Student: How does a binder grip a largely helical surface that mixes charged side chains with aromatic and aliphatic ones? The target is a contact-dependent growth inhibition system immunity protein from Nocardiopsaceae, or possibly one domain of it.

Target: METPEEKYKNLSYLFNCYLHQDWTIEGENLSEVFDSSQALQNLSGGIQREAETLLAEEYDNQFLDDIFFGQWGAGYEPEADGLDDWQHVLKEIVRYCDRYTEVE

Starting nanobody: QVQLVESGGGLVQAGDSLRLSCAASGLTSSKYAMGWFRQAPGREREFVASITWLGNTRYGTDSVKGRFAISRDNAKNTMYLQMNSLKPEDTAVYYCAALVVTDDNDAEYYWGQGTQVTVSS

Predicted complex (target, then binder):
Amino acid sequence: METPEEKYKNLSYLFNCYLHQDWTIEGENLSEVFDSSQALQNLSGGIQREAETLLAEEYDNQFLDDIFFGQWGAGYEPEADGLDDWQHVLKEIVRYCDRYTEVE
Amino acid sequence: QVQLVESGGGLVQAGDSLRLSCAASGLTSSKYAMGWFRQAPGREREFVASITWLGNTRYGTDSVKGRFAISRDNAKNTMYLQMNSLKPEDTAVYYCAALVVTDDNDAEYYWGQGTQVTVSS
Repeated sequence: METPEEKYKNLSYLFNCYLHQDWTIEGENLSEVFDSSQALQNLSGGIQREAETLLAEEYDNQFLDDIFFGQWGAGYEPEADGLDDWQHVLKEIVRYCDRYTEVE
Repeated sequence: QVQLVESGGGLVQAGDSLRLSCAASGLTSSKYAMGWFRQAPGREREFVASITWLGNTRYGTDSVKGRFAISRDNAKNTMYLQMNSLKPEDTAVYYCAALVVTDDNDAEYYWGQGTQVTVSS
């Protein structure tokens, strides 16, 4: 059985390497973090697919809290972008990833 | 090619300490995470601890906090897990893992072969 870290490895990378406890060194919100990092922009396709998959599972807020705050140790919180919960964060991640998946 | 080699496992008594080592080679990215997972017989693999390229550490359950400490030696490209006050419930195979970005613009986990830790009561 795959762990969430294995199943959502691109999201796990995003949180372990960028949205960790010192996440504000890259920016003040999701948009700035993505805009500041070519590596994240290059991963945007995988991040987007995994965010879409997680949204499609329709997990409740408690389950998502357990994944993000518990298993992935998120330092970033939805309120940094004025968002209510992880469902809205995931939708914003999908939206921002559109900016980087259409490379000319 | 990324390769991870664990060492330091063994049989000890409750209350003892062990230090696990993970020697890494082939890491070409400057931003990555390394960590330890463990799996006891009949249980799901669980996260133990991780450390990032910036030195940010994260620990799994409250039961390992305060007893385990993750660290790294940049000169040796080696990660360590110091396990103190070991309990029988810490018995498991411990796996070193690295999370890195590949040339295919995808993140991947690389795993060592595991090292057995057995804590007798």

Tutor: It has to cover nonpolar patches while finding partners for the polar groups it buries. Every structure and binding effect here is computed, not measured. Numbering runs sequentially along each chain, without an antibody scheme, and mutations are always in the binder.

Student: The starting nanobody is our working design. Is binding better after p.Ser50Asp/p.Leu99Phe?

Tutor: No, it's predicted to be much worse. In the binder, CDR2's Ser50 grazes target Asn16, and CDR3's Leu99 rests on target Ser12 and Tyr13. The variant has no reliable pose, so a buried charge or a crowded ring is only a guess.

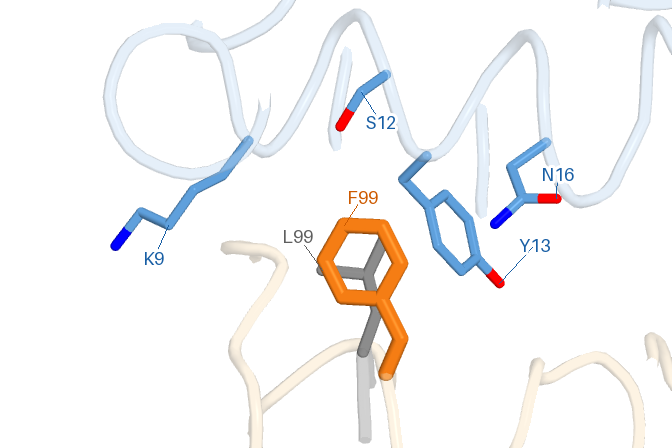
Position 99 in p.Leu99Phe, with the old side chain gray, the new one orange, and target Lys9, Ser12, Tyr13 and Asn16 blue. Throughout, dashed lines are the polar contacts of just the one model drawn; the description keeps to bonds found in a majority of the models.

Student: Is p.Thr52Phe/p.Leu54Glu a stronger binder than the working design?

Tutor: No, far weaker in the prediction. These CDR2 positions originally lie against target Asn16 and His20, respectively. Added bulk at one or charge at the other may spoil the fit, but no trustworthy complex emerges to show which.

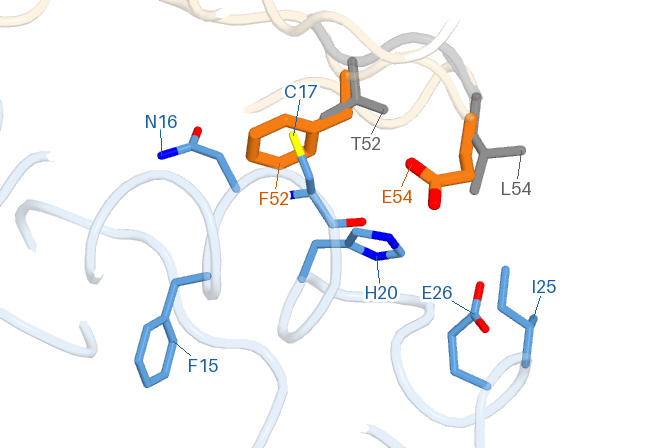
The p.Thr52Phe/p.Leu54Glu variant laid onto the earlier pose, near target Asn16, Cys17 and His20.

Student: Could you check whether p.Arg58Tyr/p.Val101Pro is the better binder?

Tutor: It is predicted to be better, and it becomes the working design. In CDR2, Tyr58 gives up arginine's hydrogen bond to the target's Gln71 backbone, keeps contact with Trp72 and Gly73, and reaches Asn16. In CDR3, Pro101 covers target Tyr13 and Leu43 as valine does. Aromatic packing or a stiffer loop could each help.

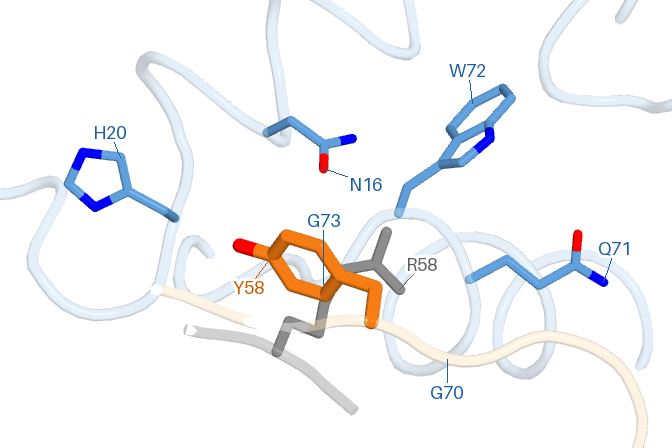
The p.Arg58Tyr site beside target Asn16, Gln71, Trp72 and Gly73.

Student: Would p.Lys31His/p.Ala107Arg outcompete the working design?

Tutor: No, it would be expected to lose badly. Lys31, in CDR1, pairs with target Glu26, while CDR3's Ala107 nestles against target Asn10 and Tyr13. Arginine may be too big there, though the variant's placement is too uncertain to tell.

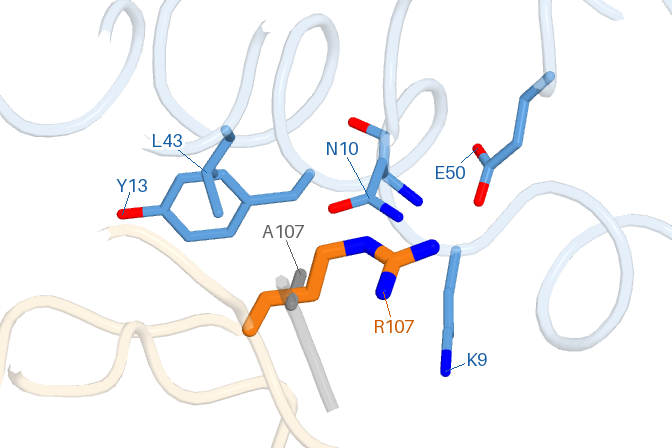
The p.Ala107Arg site laid onto the earlier pose, among target Lys9, Asn10, Tyr13 and Leu43.

Student: Does binding improve after p.Tyr58Arg/p.Asp106Pro?

Tutor: No, the prediction is much worse. Arg58 finds target Glu5, Asn16 and the Gln71 backbone. But CDR3's Asp106 forms salt bridges with target Lys9 and Arg49 and a hydrogen bond with Asn10, and proline keeps none of them. That loss may outweigh arginine's new bonds.

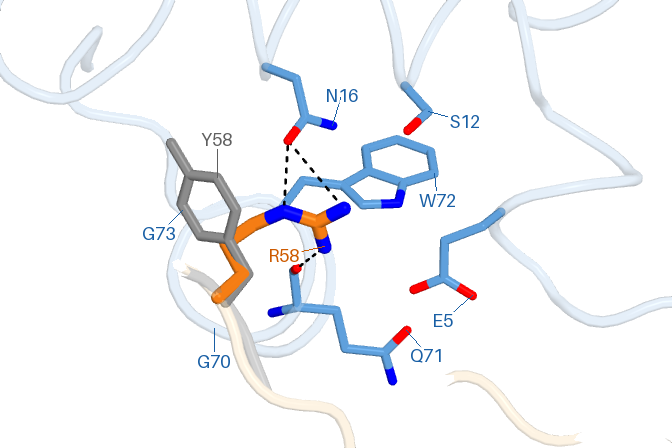
The p.Tyr58Arg site with target Glu5, Asn16, Gln71 and Trp72.

Student: Is p.Asn56Ser/p.Asp106Trp stronger?

Tutor: No, it's modelled as weaker. CDR2 position 56 only skims the target with either residue. Trp106 lies against target Asn10 and Gly46, but a neutral ring cannot form the salt bridges, which probably matters more.

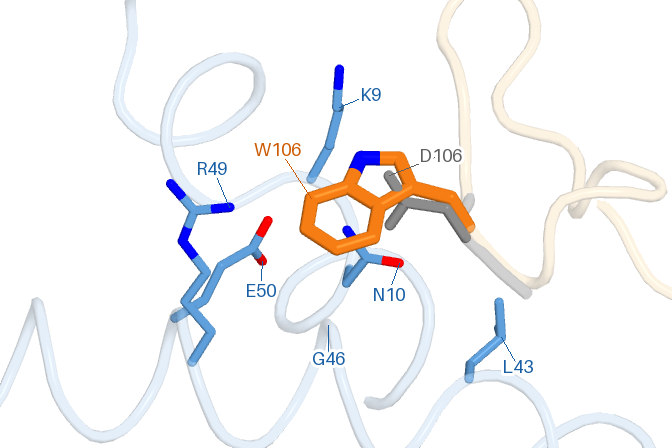
The p.Asp106Trp site with target Lys9, Asn10, Gly46 and Arg49.

Student: Please check p.Lys31Glu/p.Tyr109Gly: is that a better binder?

Tutor: No, a poorer one by prediction. Glu31 keeps the backbone hydrogen bond to target Tyr13 but loses Tyr18 and the Glu26 salt bridge. In CDR3, Tyr109 spans target Glu5, Glu6 and Lys9, whereas glycine holds nothing steadily. The binder shifts, perhaps for want of that ring.

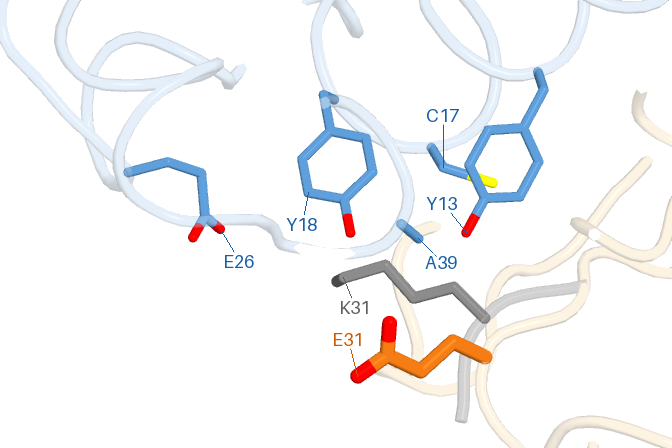
The p.Lys31Glu site near target Tyr13, Tyr18 and Glu26.

Student: Would p.Asp106Tyr/p.Tyr109Arg win a competition with the working design?

Tutor: The prediction is that it would lose. Tyr106 forfeits aspartate's polar bonds. Arg109 might seem suited to the target's glutamates, yet it holds only Glu5, without a salt bridge. The binder's framework residues Arg45 and Trp111 also let go of target Glu6.

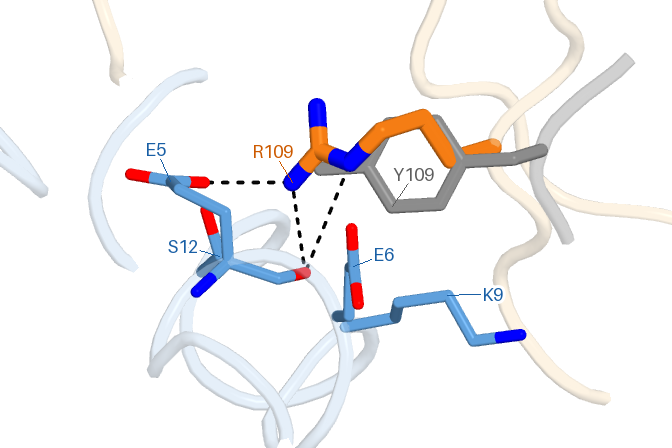
The p.Tyr109Arg site facing target Glu5, Glu6 and Lys9.

Student: Is binding better after p.Pro101Phe/p.Asp106Tyr?

Tutor: No, it's computed to be far worse, with no dependable pose. Tyr106 still allows a pose in the previous trial, so I suspect phenylalanine overfills proline's place against target Tyr13 and Leu43, though it is never tried alone.

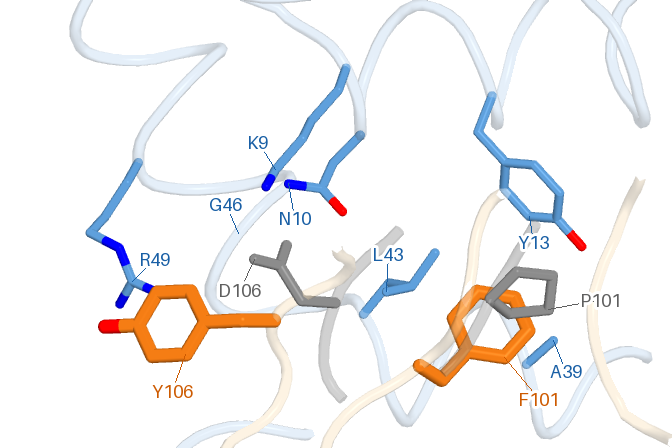
The p.Pro101Phe/p.Asp106Tyr sites with target Asn10, Tyr13, Leu43 and Arg49.

Student: Does p.Thr52Lys/p.Asn56Arg bind more strongly?

Tutor: No, more weakly in the model. Lys52 adds a hydrogen bond to target Asn16, and Arg56, replacing a marginal contact, pairs with target Asp22. Meanwhile binder Asp106 loses its bridge to target Lys9. The new bonds may not repay the cost of stripping water from long, charged side chains.

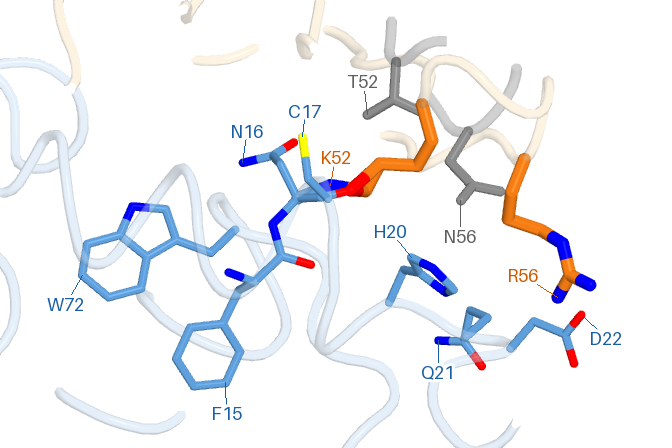
The p.Thr52Lys/p.Asn56Arg sites with target Asn16, His20, Gln21 and Asp22.

Student: Could you check p.Lys31Met/p.Tyr32Phe against the working design?

Tutor: It's predicted to be a much better binder, so we carry both mutations forward. Met31 keeps the backbone bond to target Tyr13 but drops Tyr18 and Glu26, and its CDR1 neighbour Phe32 hardly meets the target. Nearby, binder Thr52, Trp53 and Asn56 gain contact with target Cys17, Tyr13 and His20, respectively. Less polar side chains may let these loops settle closer. Binder Asp106 loses its bridge to target Lys9 here too, so that bond seems dispensable.

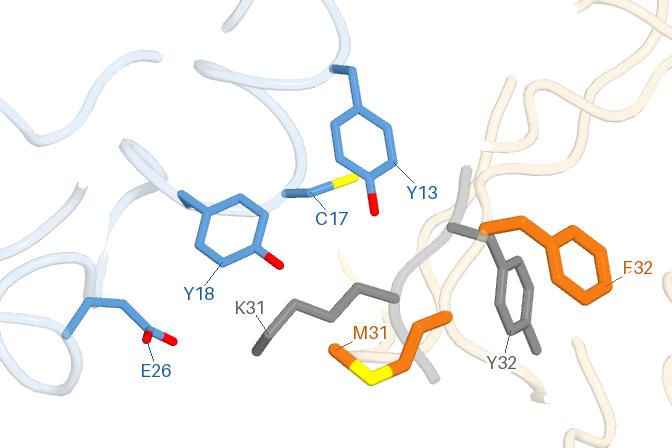
The p.Lys31Met/p.Tyr32Phe sites with target Tyr13, Cys17, Tyr18 and Glu26.

Student: Would p.Leu99His/p.Asp106Phe outcompete this working design?

Tutor: No, it's expected to lose heavily. Leu99 now leans on target Lys9, and Asp106 bonds to target Asn10 and Arg49, despite the like charge of nearby Glu50. Phenylalanine cannot make those bonds, but without a credible pose the blame stays unassigned.

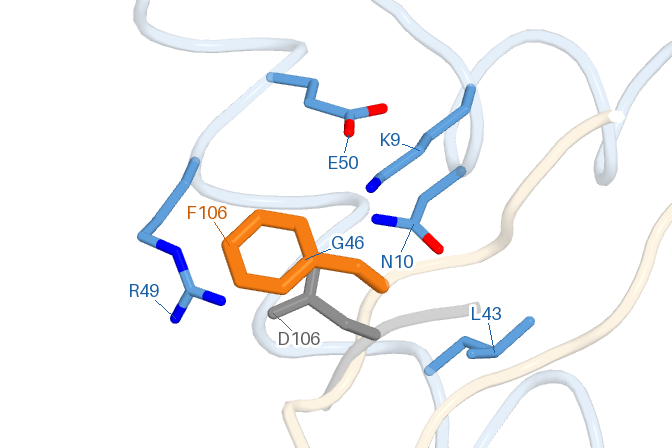
The p.Asp106Phe site with target Asn10, Arg49 and Glu50.

Student: Is binding improved by p.Leu54Glu/p.Asn56Arg?

Tutor: No, it's predicted to be much worse. Glu54 abandons leucine's packing on target His20. Arg56 bonds to target Cys17, His20 and Glu26, but binder Met31 loses its backbone bond to target Tyr13. The new pairings seem to come at the expense of the existing fit.

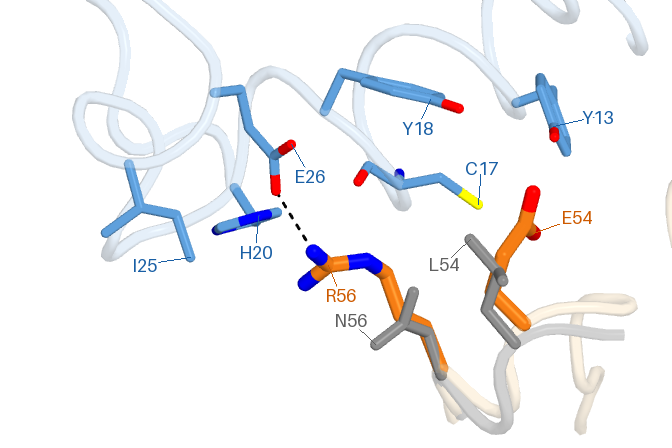
The p.Leu54Glu/p.Asn56Arg sites, with the old binder laid onto the new pose, near target Cys17, His20 and Glu26.

Student: Is p.Met31Arg/p.Tyr58Arg the stronger binder?

Tutor: No, it's modelled as far weaker. Arg31 restores the salt bridge to target Glu26. Arg58 reaches the target's Gln71 backbone, but gives up tyrosine's packing on Asn16 and Trp72 and its bond to the Asn16 backbone. Framework residues Phe37 and Phe47 also lose target Glu5. Recovering a salt bridge apparently doesn't compensate.

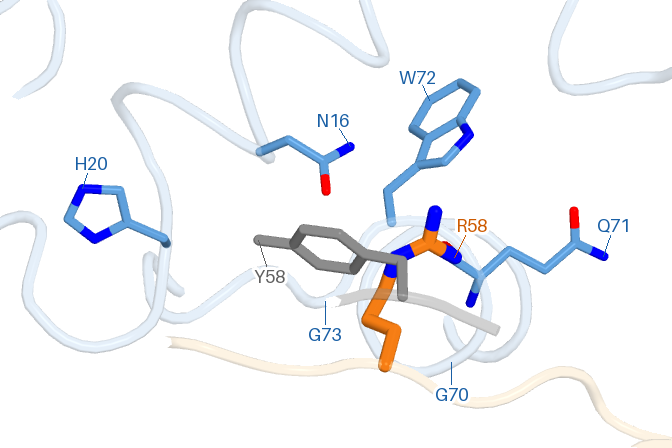
The p.Tyr58Arg site with target Asn16, Gln71, Trp72 and Gly73.

Student: Can you check whether p.Met31Trp/p.Asp106Pro does better?

Tutor: It's a far poorer binder by prediction, and no convincing pose is found. Proline cannot reproduce aspartate's bonds to target Asn10 and Arg49, and tryptophan could crowd methionine's spot by target Tyr13. Both explanations are conjecture.

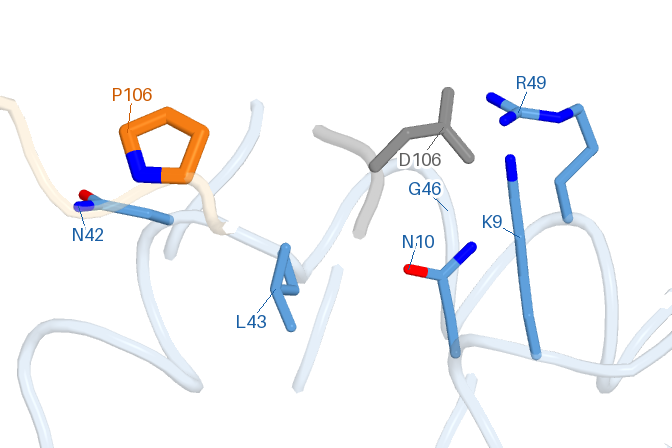
The p.Asp106Pro site laid onto the earlier pose, near target Lys9, Asn10 and Arg49.

Student: Would p.Pro101Gly/p.Asp106Val beat the working design?

Tutor: No, it should lose by a wide margin in the model. Gly101 leaves target Leu43 and only brushes Tyr13, while Val106 makes none of aspartate's polar bonds. The binder shifts, as might happen when CDR3 loses both rigidity and grip.

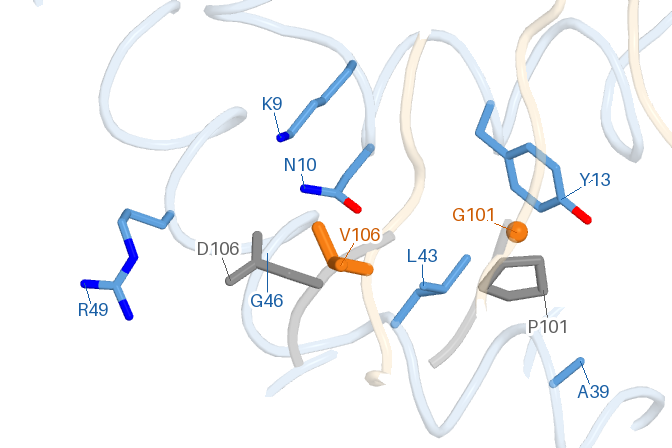
The p.Pro101Gly/p.Asp106Val sites with target Asn10, Tyr13, Leu43 and Arg49.

Student: Is binding better after p.Pro101Gly/p.Asp106Asn?

Tutor: No, again it's predicted to be much worse. Asparagine keeps the hydrogen bond to target Asn10 but lacks the charge for Arg49, and the pose still moves. That hydrogen bond is not enough with glycine at 101.

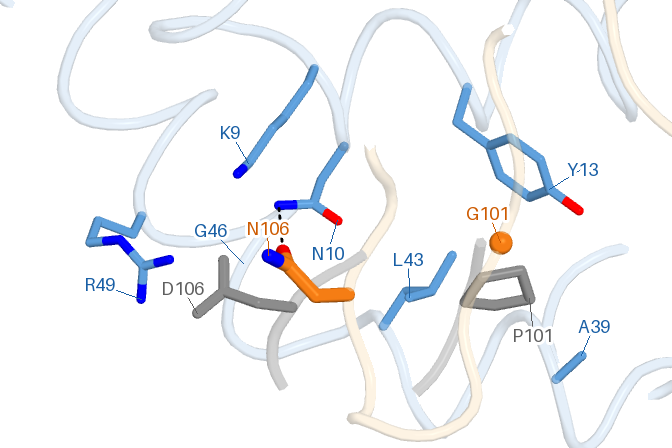
The p.Pro101Gly/p.Asp106Asn sites with target Asn10, Tyr13, Leu43 and Arg49.

Student: Is p.Asn56Phe/p.Tyr109Asn stronger than the working design?

Tutor: No, it's computed to be far weaker. Phe56 extends from target His20 to Asp22 and Ile25. Asn109 retains the bond to the target's Glu5 backbone but none of tyrosine's packing, and binder Arg45 loses its salt bridge to target Glu6. This suggests the ring at 109 supplies more than a hydrogen bond can.

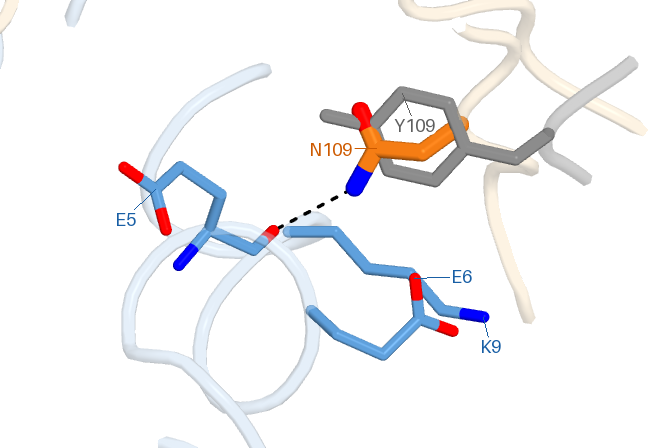
The p.Tyr109Asn site facing target Glu5, Glu6 and Lys9.

Student: Would you check whether p.Ser30Arg/p.Ala33Ile is a better binder?

Tutor: It is, by prediction, and it becomes the working design. Both sites are in CDR1. Position 30 has no lasting target contact before or after. Ala33 only grazes target Cys17, whereas isoleucine packs against both Cys17 and Tyr13. Filling that gap is the likelier cause, although the mutations aren't separated.

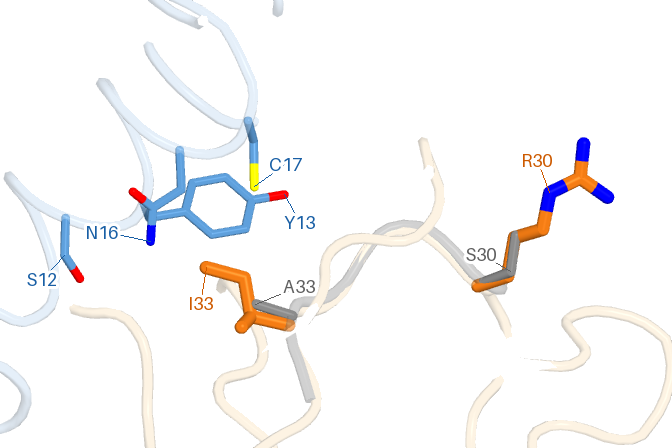
The p.Ser30Arg/p.Ala33Ile sites with target Ser12, Tyr13, Asn16 and Cys17.

Student: Which design is best overall?

Tutor: This one, carrying p.Ser30Arg/p.Lys31Met/p.Tyr32Phe/p.Ala33Ile/p.Arg58Tyr/p.Val101Pro. It is predicted to bind far better than the start, with a confidently modelled interface.

Final nanobody: QVQLVESGGGLVQAGDSLRLSCAASGLTSRMFIMGWFRQAPGREREFVASITWLGNTYYGTDSVKGRFAISRDNAKNTMYLQMNSLKPEDTAVYYCAALVPTDDNDAEYYWGQGTQVTVSS

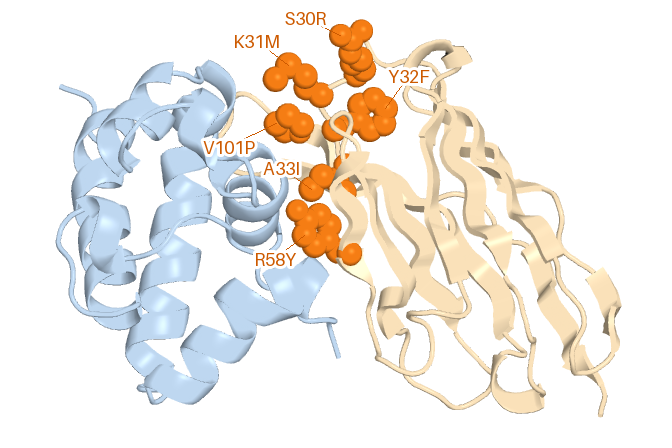
The whole final complex, with the target pale blue, the binder pale orange, and side chains that differ from the start as orange spheres.

Student: So what does this target want from a binder?

Tutor: The predictions favor close, mostly nonpolar packing around the target's Tyr13, Cys17 and Leu43, supplied by binder Ile33, Trp53 and the compact Pro101, with uncharged Met31 bonding through its backbone. They favor small Thr52 at target Asn16, aliphatic Leu54 at His20 and Leu99 at Lys9, and tyrosines at 58, against target Asn16 and Trp72, and at 109, across Glu5, Glu6 and Lys9.

Charge is favored in specific places: binder Asp106 by target Asn10 and Arg49, where every variant replacing it does worse, and framework Arg45 by target Glu6. The predictions argue against adding charge to CDR2 just to gain polar bonds, putting bulky residues at 99, 101 or 107, or putting glycine at 101 or 109. Because every trial pairs two mutations, these single-position preferences remain inferences.